# Minibinder design against an RNA polymerase sigma factor

The target is an RNA polymerase sigma factor.

Target sequence: MEQSSKSVCDQPVFTELFETHAEAVRNLIYYKCGDRDQAEDVMQEAFIKLWDHCKKVLFDKAKGFLCTVANNLFLNQVARKKVRLEYSKIPRSNKNVESPDFVMEEKEFMDKLQRAIGELPDGQREVFLLNRIDKKTYKEIAEMLEISVKAVEKRMHNALKKMRVLIKNI

Starting binder, 70 residues: MTLWERLSEEDRRELRRLFNEAFSAIQRIYEEALRSGESPEEAKRIFRELFREALRGMMRLMEEVARRRQ

Backbone model:
């Protein structure tokens, strides 16, 4: 009862939502475009929009609102300036979700893997990365992308199938 | 594990305190701009720019603290 009565317009509540969801919202956009600065800008604007609409957004619906707004902001940016998607050229950042001291000791294999990921259709790449890097469950991914769990399963199946072919031929 | 979940409880409390203080300061700047006669549009622009910088700073601090705990 108390959790359902939380107001997004309450500063501590808004802060909690940022603490909990900022990384996932940033990563959602990063997996579409491979540009960390653009992903952070979109994430920041999505939270500003959440604050602007805080009286109308229920606490339990805030994550969905953020993901929807972030996707729309990104699509609007793509439509206006033709953002190039050069995922294979974007370095992996230690500042992402799992920022261990990742060392590119197997540089050639990692380059091939990054290229294969970049060749996935956008929907498959999103699901693959959210699951394999961000460790989101299929249910969480379905909520984030606003698709059914079965659609997530199908995208993941097709992503793995394509990855096996791409890695085998590379 | 999310970035936030990797932080200690003490780090979470400190980061939360810093962000809430910054947010409160930005609200006061917005209110003062309106009282001093700035247009509502300009006051909102100032608020949004400062708010964006606070969100950026918070994200960077969360990442830095989490990295140091590695």

All structures and binding outcomes described here are computed predictions rather than measurements.

## Step 1: F51D

With F51D, the binder is predicted to bind far worse than the starting design. Phe51, on the binder's second helix, lies against the target's Phe14, Ile48 and Trp51, and with aspartate there the complex can no longer be modelled reliably. Burying a carboxylate among these hydrophobic side chains would mean shedding its water with no charged partner in return, which probably explains the drop. The starting design remains the current lead.

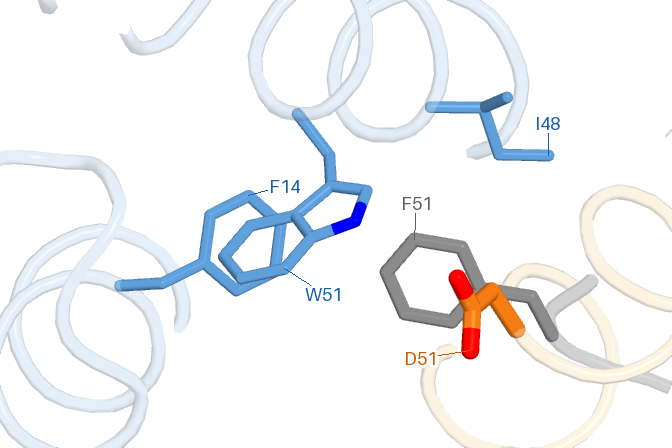
F51D laid onto the earlier pose beside target Phe14, Ile48 and Trp51, with the old side chain gray, the new one orange and target residues blue. Here and below, any dashes link polar atoms that lie close in one sampled model; the text goes by what most predictions agree on, which may be fewer bonds.

## Step 2: W4F

W4F scores about level with the current lead and is not kept. Trp4, in the binder's N-terminal loop, rests on target Glu19. Phenylalanine holds that contact and adds Thr20, while binder Arg16 picks up target Thr15 and binder Met62 settles against target Phe18. Either aromatic ring seems adequate here.

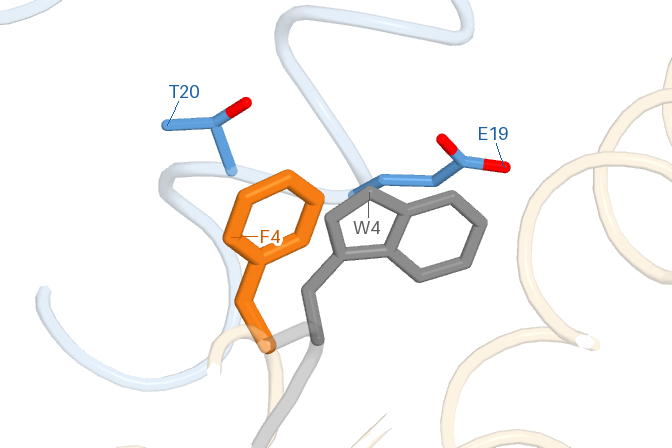
W4F with target Glu19 and Thr20.

## Step 3: W4Y, M58Y and M62H

This combination ranks worse and is dropped. In the current lead, binder Trp4 meets target Glu19, Met58 on the second helix leans on target Phe18, and nearby Met62 only grazes that same pair. The variant has no dependable binding mode. Exchanging flexible methionines for rigid rings could crowd this patch, but none of the three mutations can be singled out.

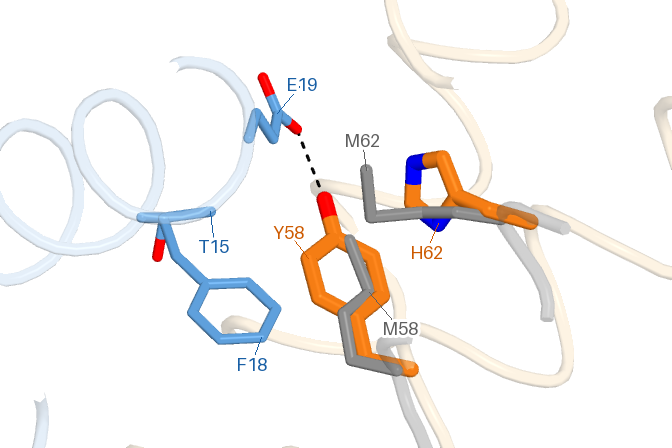
M58Y and M62H near target Thr15, Phe18 and Glu19.

## Step 4: L3F, F23I and M59Y

Together, L3F, F23I and M59Y are predicted to bind better, and all three enter the current lead. The largest change in contacts is at binder position 59, on the second helix. Methionine reaches target Glu23 and Met43, whereas tyrosine also covers Phe18, Ala22, Arg26 and Glu40. A broad ring suits such a mixture of hydrophobic groups and the aliphatic stems of charged residues.

In the binder's loop, Phe3 keeps leucine's contact with target Glu23, including the backbone hydrogen bond. On its first helix, Ile23 retains target Gln11 but gives up Trp51. Binder Met62 closes in on target Phe18, and binder Glu63 loses its salt bridge to target Arg26. Tyr59 is a plausible source of the gain, though the credit belongs to the set.

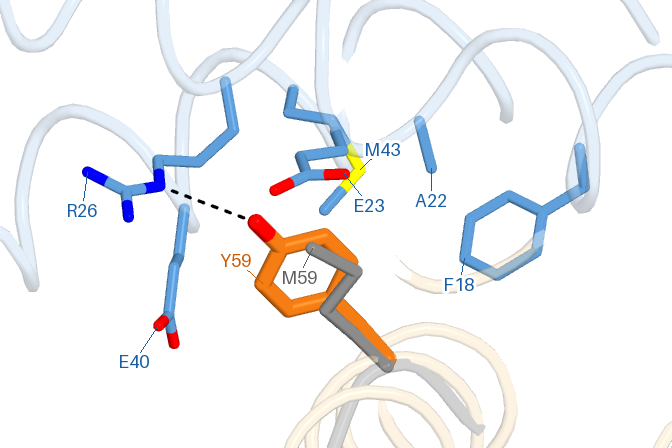
M59Y among target Phe18, Ala22, Glu23, Arg26, Glu40 and Met43.

## Step 5: N20S

N20S scores far below the current lead and is discarded. Asn20, on the binder's first helix, hydrogen-bonds to the backbone of target Gln11 and to Thr15. With serine, the binder's placement becomes uncertain. Serine is polar too, but its short hydroxyl probably cannot span the partners that an amide reaches.

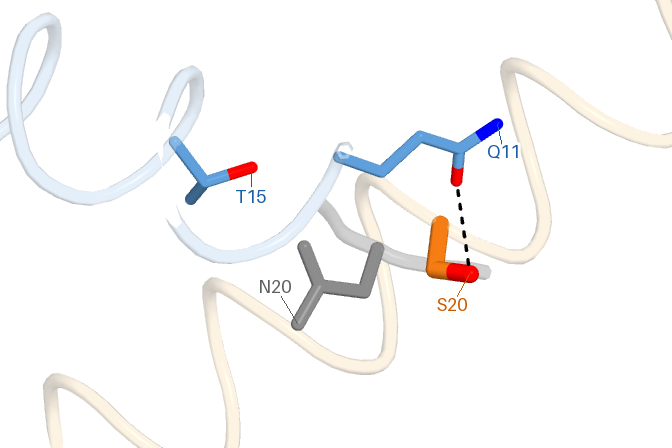
N20S beside target Gln11 and Thr15.

## Step 6: N20Y

Tyrosine at the same position also ranks far worse, so Asn20 stays. No trustworthy complex emerges to show where the ring goes. Its hydroxyl sits much farther from the backbone than asparagine's amide, so it is unlikely to reproduce the hydrogen bonds to target Gln11 and Thr15.

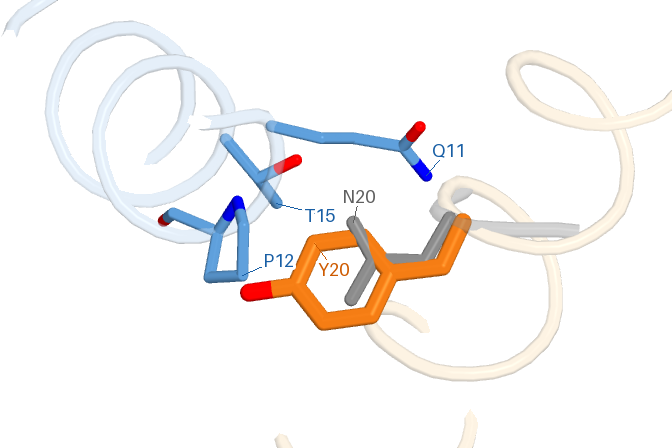
N20Y superposed on the earlier pose, with target Gln11, Pro12 and Thr15.

## Step 7: M58K

The M58K variant is predicted to bind far worse and is set aside. Binder Met58 contacts target Phe18, and the lysine version yields no convincing arrangement of the two chains. A charge beside an aromatic patch can be costly if its tip cannot reach water or a partner, but there are no reliable contacts to show whether that happens in this design.

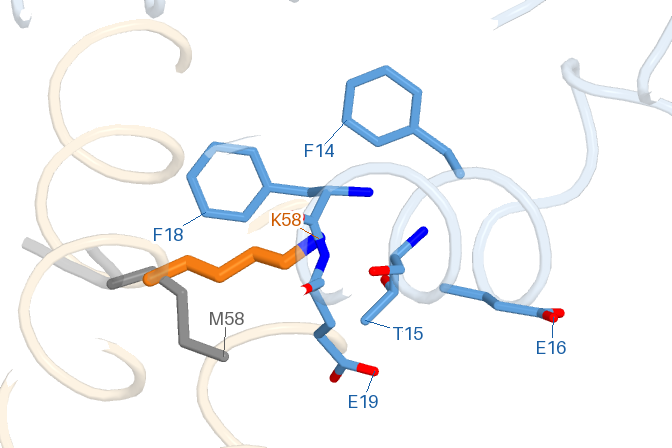
M58K placed on the earlier pose, near target Phe14, Thr15, Glu16, Phe18 and Glu19.

## Step 8: R16N, F47W and R60N

These three mutations put the design far below the current lead, and none is carried forward. Binder Arg16 forms a salt bridge with target Glu19, and binder Arg60 pairs with target Asp37 and Glu40, although it also lies near the positive Arg36. Binder Phe47 sits against target Trp51. The variant cannot be positioned with any certainty. Losing two positive charges opposite acidic residues is a likely cost, but the bulkier ring at 47 may also contribute.

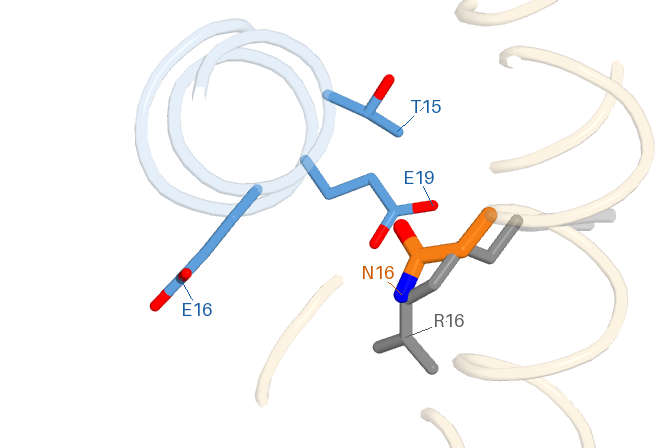
R16N opposite target Thr15, Glu16 and Glu19.

## Step 9: F51L

F51L ranks better and becomes the current lead. Binder Leu51 keeps phenylalanine's contacts with target Ile48 and Trp51 but no longer reaches Phe14, and binder Leu55 loses touch with target Ile48. The contacts only diminish, so they do not explain the gain. Taken with the aspartate result, it suggests that this site needs a hydrophobic side chain, and that leucine may fit more comfortably than a ring.

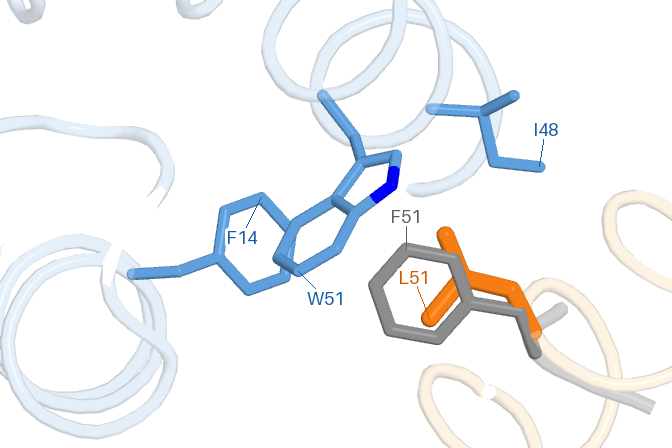
F51L with target Phe14, Ile48 and Trp51.

## Step 10: F19L, R48A and L55E

Predicted binding is far worse with F19L, R48A and L55E, so the current lead stands. Binder Phe19 covers target Thr15 and Phe18, and binder Leu55 nestles against target Phe14, Phe18 and Gln44. Binder Arg48 lies along target Ile48 and makes salt bridges to Glu45 and Asp52. The variant has no well-defined complex. It shrinks a hydrophobic contact, removes ion pairs and points an acid at aromatic rings, any of which could be responsible.

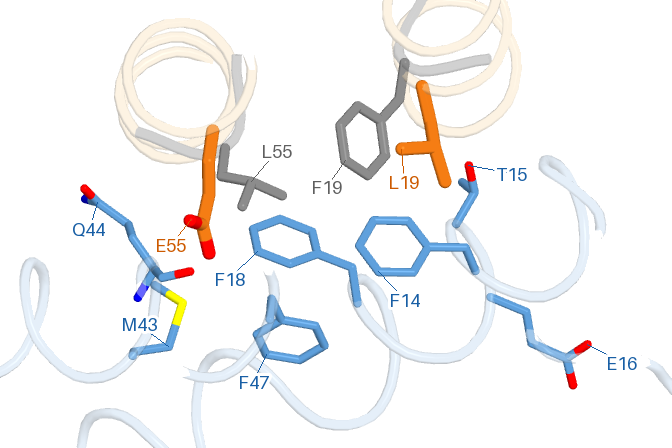
L55E and F19L overlaid on the earlier pose, with target residues including Phe14, Thr15, Phe18 and Gln44.

## Step 11: M58K

Made on the design carrying Leu51, M58K scores above the current lead and replaces it. Binder Lys58 keeps methionine's contact with target Phe18 and extends to Glu19, forming a salt bridge. Lysine suits this boundary, with a hydrocarbon stem for the ring and a charged tip for the acid.

The binder's first helix adjusts as well. Asn20 gains a hydrogen bond to target Gln11 and leaves Thr15, Phe19 leaves target Phe18, and Arg16 lies less closely against target Glu19 while keeping its salt bridge.

The only difference from the variant in step 7 is F51L. Perhaps the smaller residue lets the helix settle so that lysine can reach its partner. Whatever the mechanism, the predicted effect of Lys58 depends on position 51.

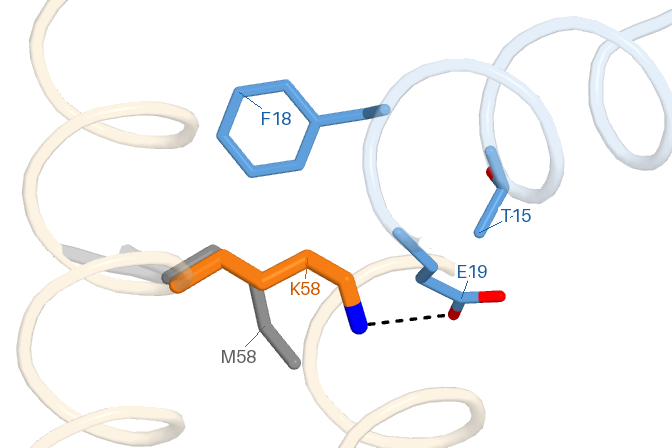
M58K with target Thr15, Phe18 and Glu19.

## Step 12: K44H

K44H leaves the ranking essentially unchanged and is not adopted. Neither lysine nor histidine at this position on the binder's second helix engages the target consistently. Nearby, binder Arg48 gains a salt bridge to target Glu45 but also approaches the positive Lys49, and these effects may offset each other.

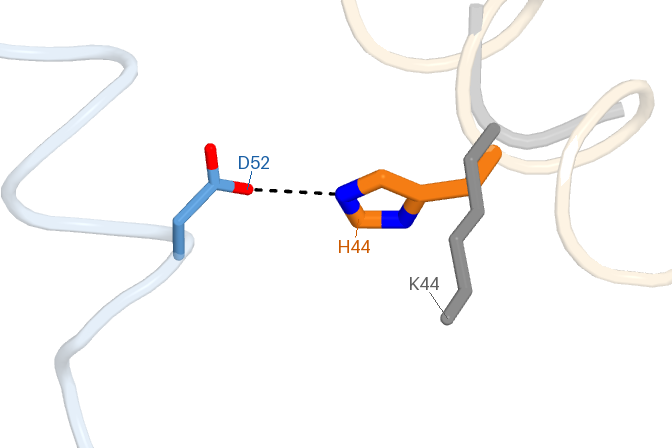
K44H near target Asp52.

## Step 13: D11Q, N20Y and K44H

This trio is predicted to bind far worse than the current lead and is dropped. Binder position 11 stays clear of the target before and after. Tyr20 trades asparagine's hydrogen bond to target Gln11 for a resting place on Gln11, Pro12 and Thr15. Binder His44 hydrogen-bonds to target Asp52, Arg48 shifts as in step 12, and Arg16 draws closer to target Glu19. Since K44H alone is neutral and N20Y alone was costly earlier, the tyrosine is the main suspect.

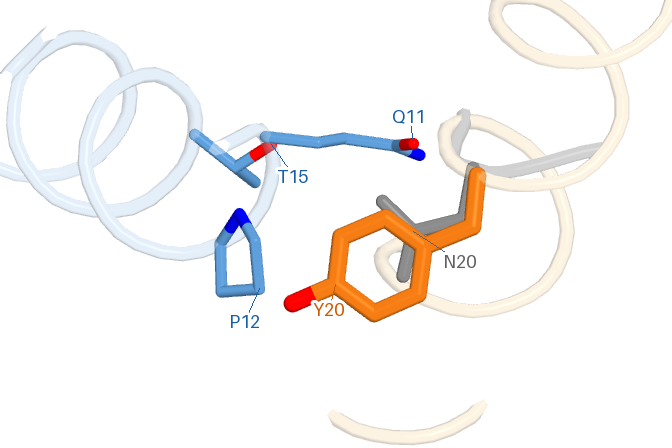
N20Y against target Gln11, Pro12 and Thr15.

## Step 14: N20Y, K44H and V65A

With N20Y, K44H and V65A the design ranks worse, and the current lead is retained. Binder Tyr20 again lies over target Gln11, Pro12 and Thr15 without the hydrogen bond, and binder Arg48 again nears target Glu45 and Lys49. Binder positions 44 and 65 make no lasting contact with the target. The contacts do not explain why this penalty is milder than in step 13.

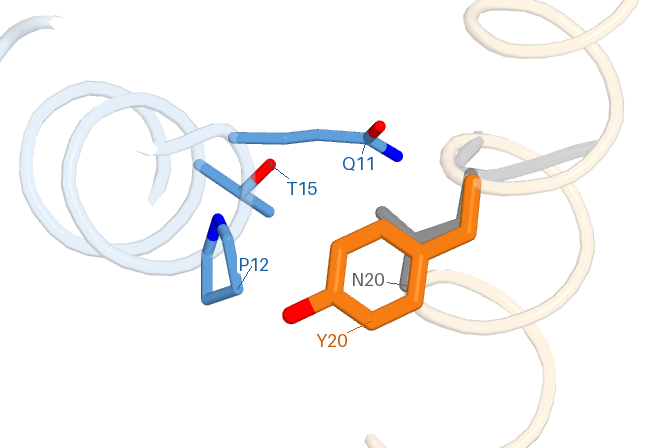
N20Y alongside target Gln11, Pro12 and Thr15.

## Step 15: N20Y

On its own, N20Y scores far below the current lead and is not kept. The hydrogen bond to target Gln11 disappears, the tyrosine finds no stable partner, and the binder docks differently. This suggests that Asn20 helps fix where the binder sits.

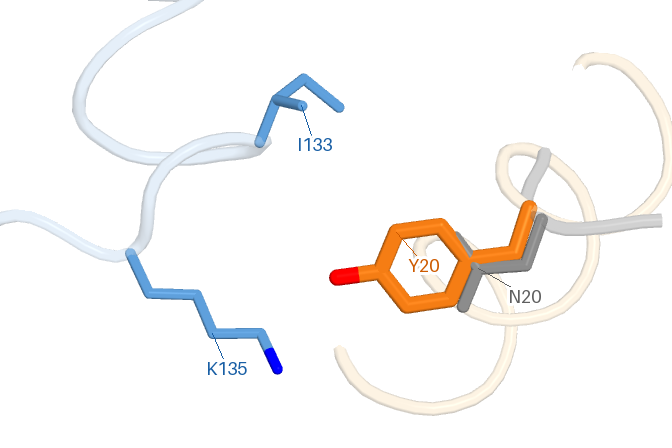
N20Y with the old binder laid onto the new pose, and target Ile133 and Lys135 drawn.

## Step 16: L7A, N20Y and I29A

The variant with L7A, N20Y and I29A is predicted to bind far worse and is discarded. Binder Tyr20 touches target Pro12 and Thr15, the bond to Gln11 is lost, and the binder moves. Its positions 7 and 29 stay off the interface, so any effect of the alanines would presumably come through its own fold.

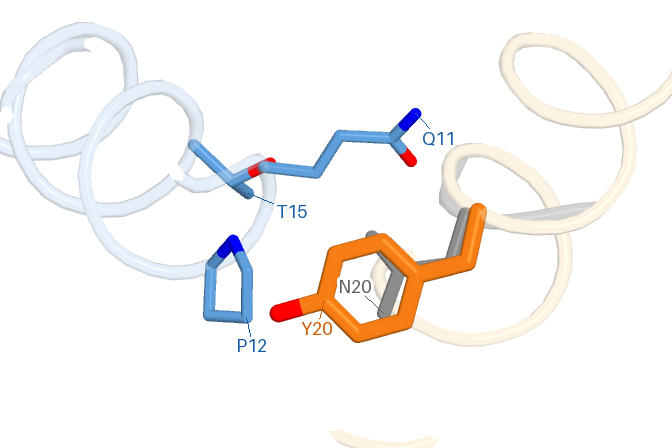
N20Y near target Gln11, Pro12 and Thr15.

## Step 17: N20Y, E21A and Y59F

This set ranks about the same as the current lead, which stays in place. Binder Tyr20 again exchanges the hydrogen bond for contact with target Pro12 and Thr15, and the binding geometry changes. Binder position 21 does not engage the target as either residue. Phe59 meets the same target residues as Tyr59, suggesting that the ring supplies those contacts without needing the hydroxyl.

E21A, Y59F or both apparently offset the usual cost of Tyr20, though the contacts do not show how. Asn20 is therefore strongly preferred in most backgrounds, but not indispensable.

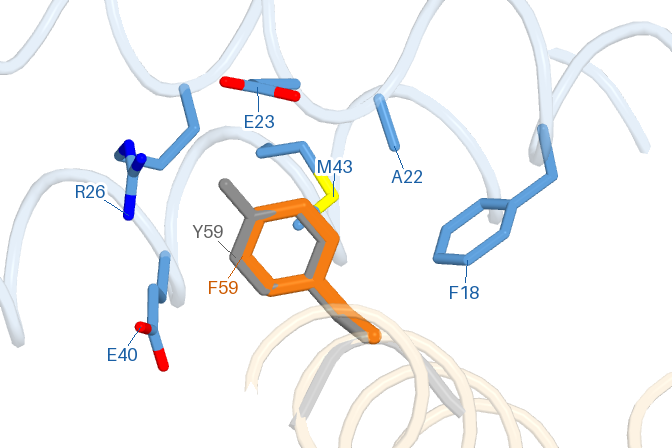
Y59F surrounded by target Phe18, Ala22, Glu23, Arg26, Glu40 and Met43.

## Step 18: R48V, K58D and E63Q

R48V, K58D and E63Q together score far below the current lead and are left behind. Each removes a salt bridge: binder Arg48 to target Asp52, Lys58 to target Glu19, and Glu63 to target Arg36. No credible complex is predicted. Asp58 would also put a negative charge near target Glu19, while Gln63 might ease a repulsion from target Glu40, but the individual effects cannot be separated.

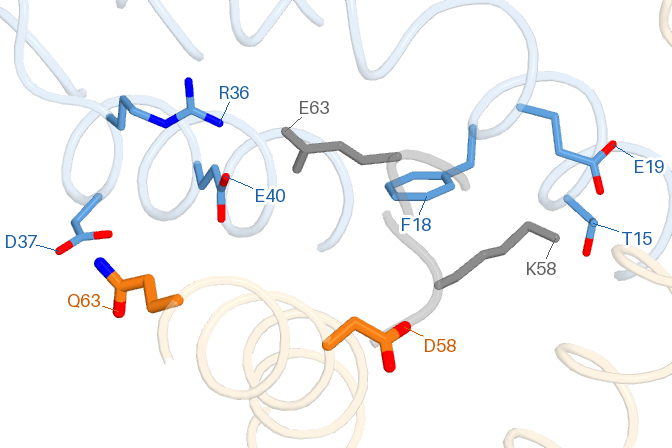
K58D and E63Q mapped onto the earlier pose, with target residues including Phe18, Glu19, Arg36 and Glu40.

## Step 19: R52Y

R52Y ranks far worse, so arginine stays. On the binder's second helix, Arg52 lies along target Gln44 and Ile48 and forms a salt bridge with Glu45. Tyrosine keeps the first two, adds Asp41, and hydrogen-bonds to Asp41 and Gln44, but loses the ion pair. On so acidic a surface, neutral hydrogen bonds seem a poor substitute for a positive charge.

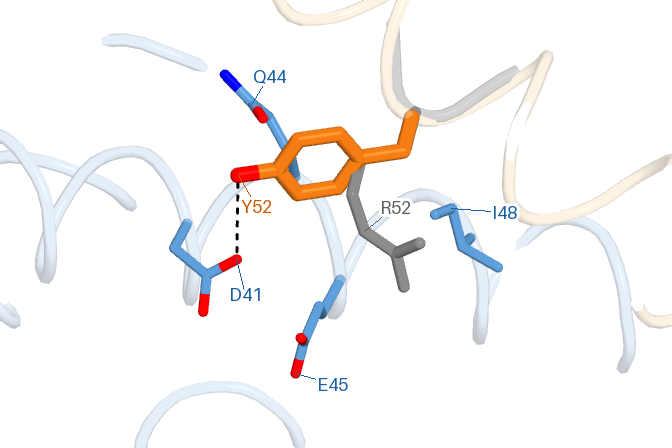
R52Y with target Asp41, Gln44, Glu45 and Ile48.

## The final design

The best design is the one from step 11, carrying L3F, F23I, F51L, M58K and M59Y. It is predicted to bind far better than the starting design, with a confidently modelled interface.

Final sequence: MTFWERLSEEDRRELRRLFNEAISAIQRIYEEALRSGESPEEAKRIFRELLREALRGKYRLMEEVARRRQ

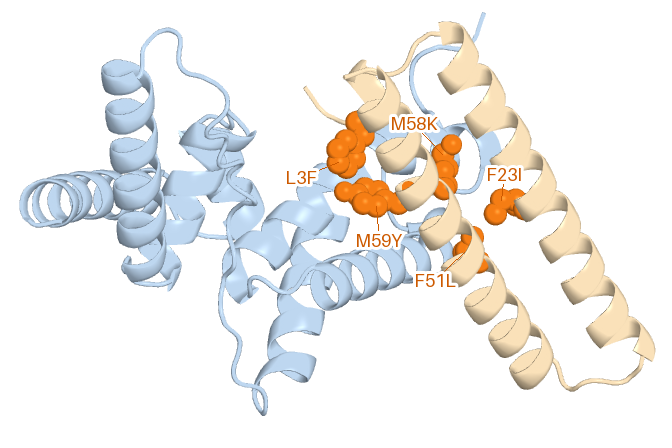
The whole final complex, with the target pale blue, the binder pale orange and side chains that differ from the start shown as orange spheres.

## What this target wants from a binder

The predictions favor a hydrophobic strip along the binder's second helix. Phe47 and Leu51 meet target Trp51, Leu51 also covers target Ile48, and Leu55 faces target Phe14 and Phe18. Position 51 does best with leucine among the residues tried. An aromatic ring at 59 spreads across the target from Phe18 to Met43, although its benefit was never tested alone.

Around that strip, the predictions favor long, positive side chains opposite the target's acids. Binder Arg16 and Lys58 pair with Glu19, Arg48 with Asp52, Arg52 with Glu45, Arg56 with Asp41, and Arg60 with Glu40. Single mutations support Arg52 and Lys58, the latter only alongside Leu51. Binder Glu63 supplies the opposite charge for target Arg36.

On the binder's first helix, asparagine is favored at 20 for its hydrogen bond to target Gln11, flanked by hydrophobic Phe19 and Ile23. Position 4 accepts tryptophan or phenylalanine, and position 44 lysine or histidine.

The changes to avoid are an acid in the hydrophobic strip, loss of the charges facing the target's acidic rim, and serine or, in most backgrounds, tyrosine at 20. In these models, a side chain's chemical fit to its surroundings appears to matter more than how many residues it touches.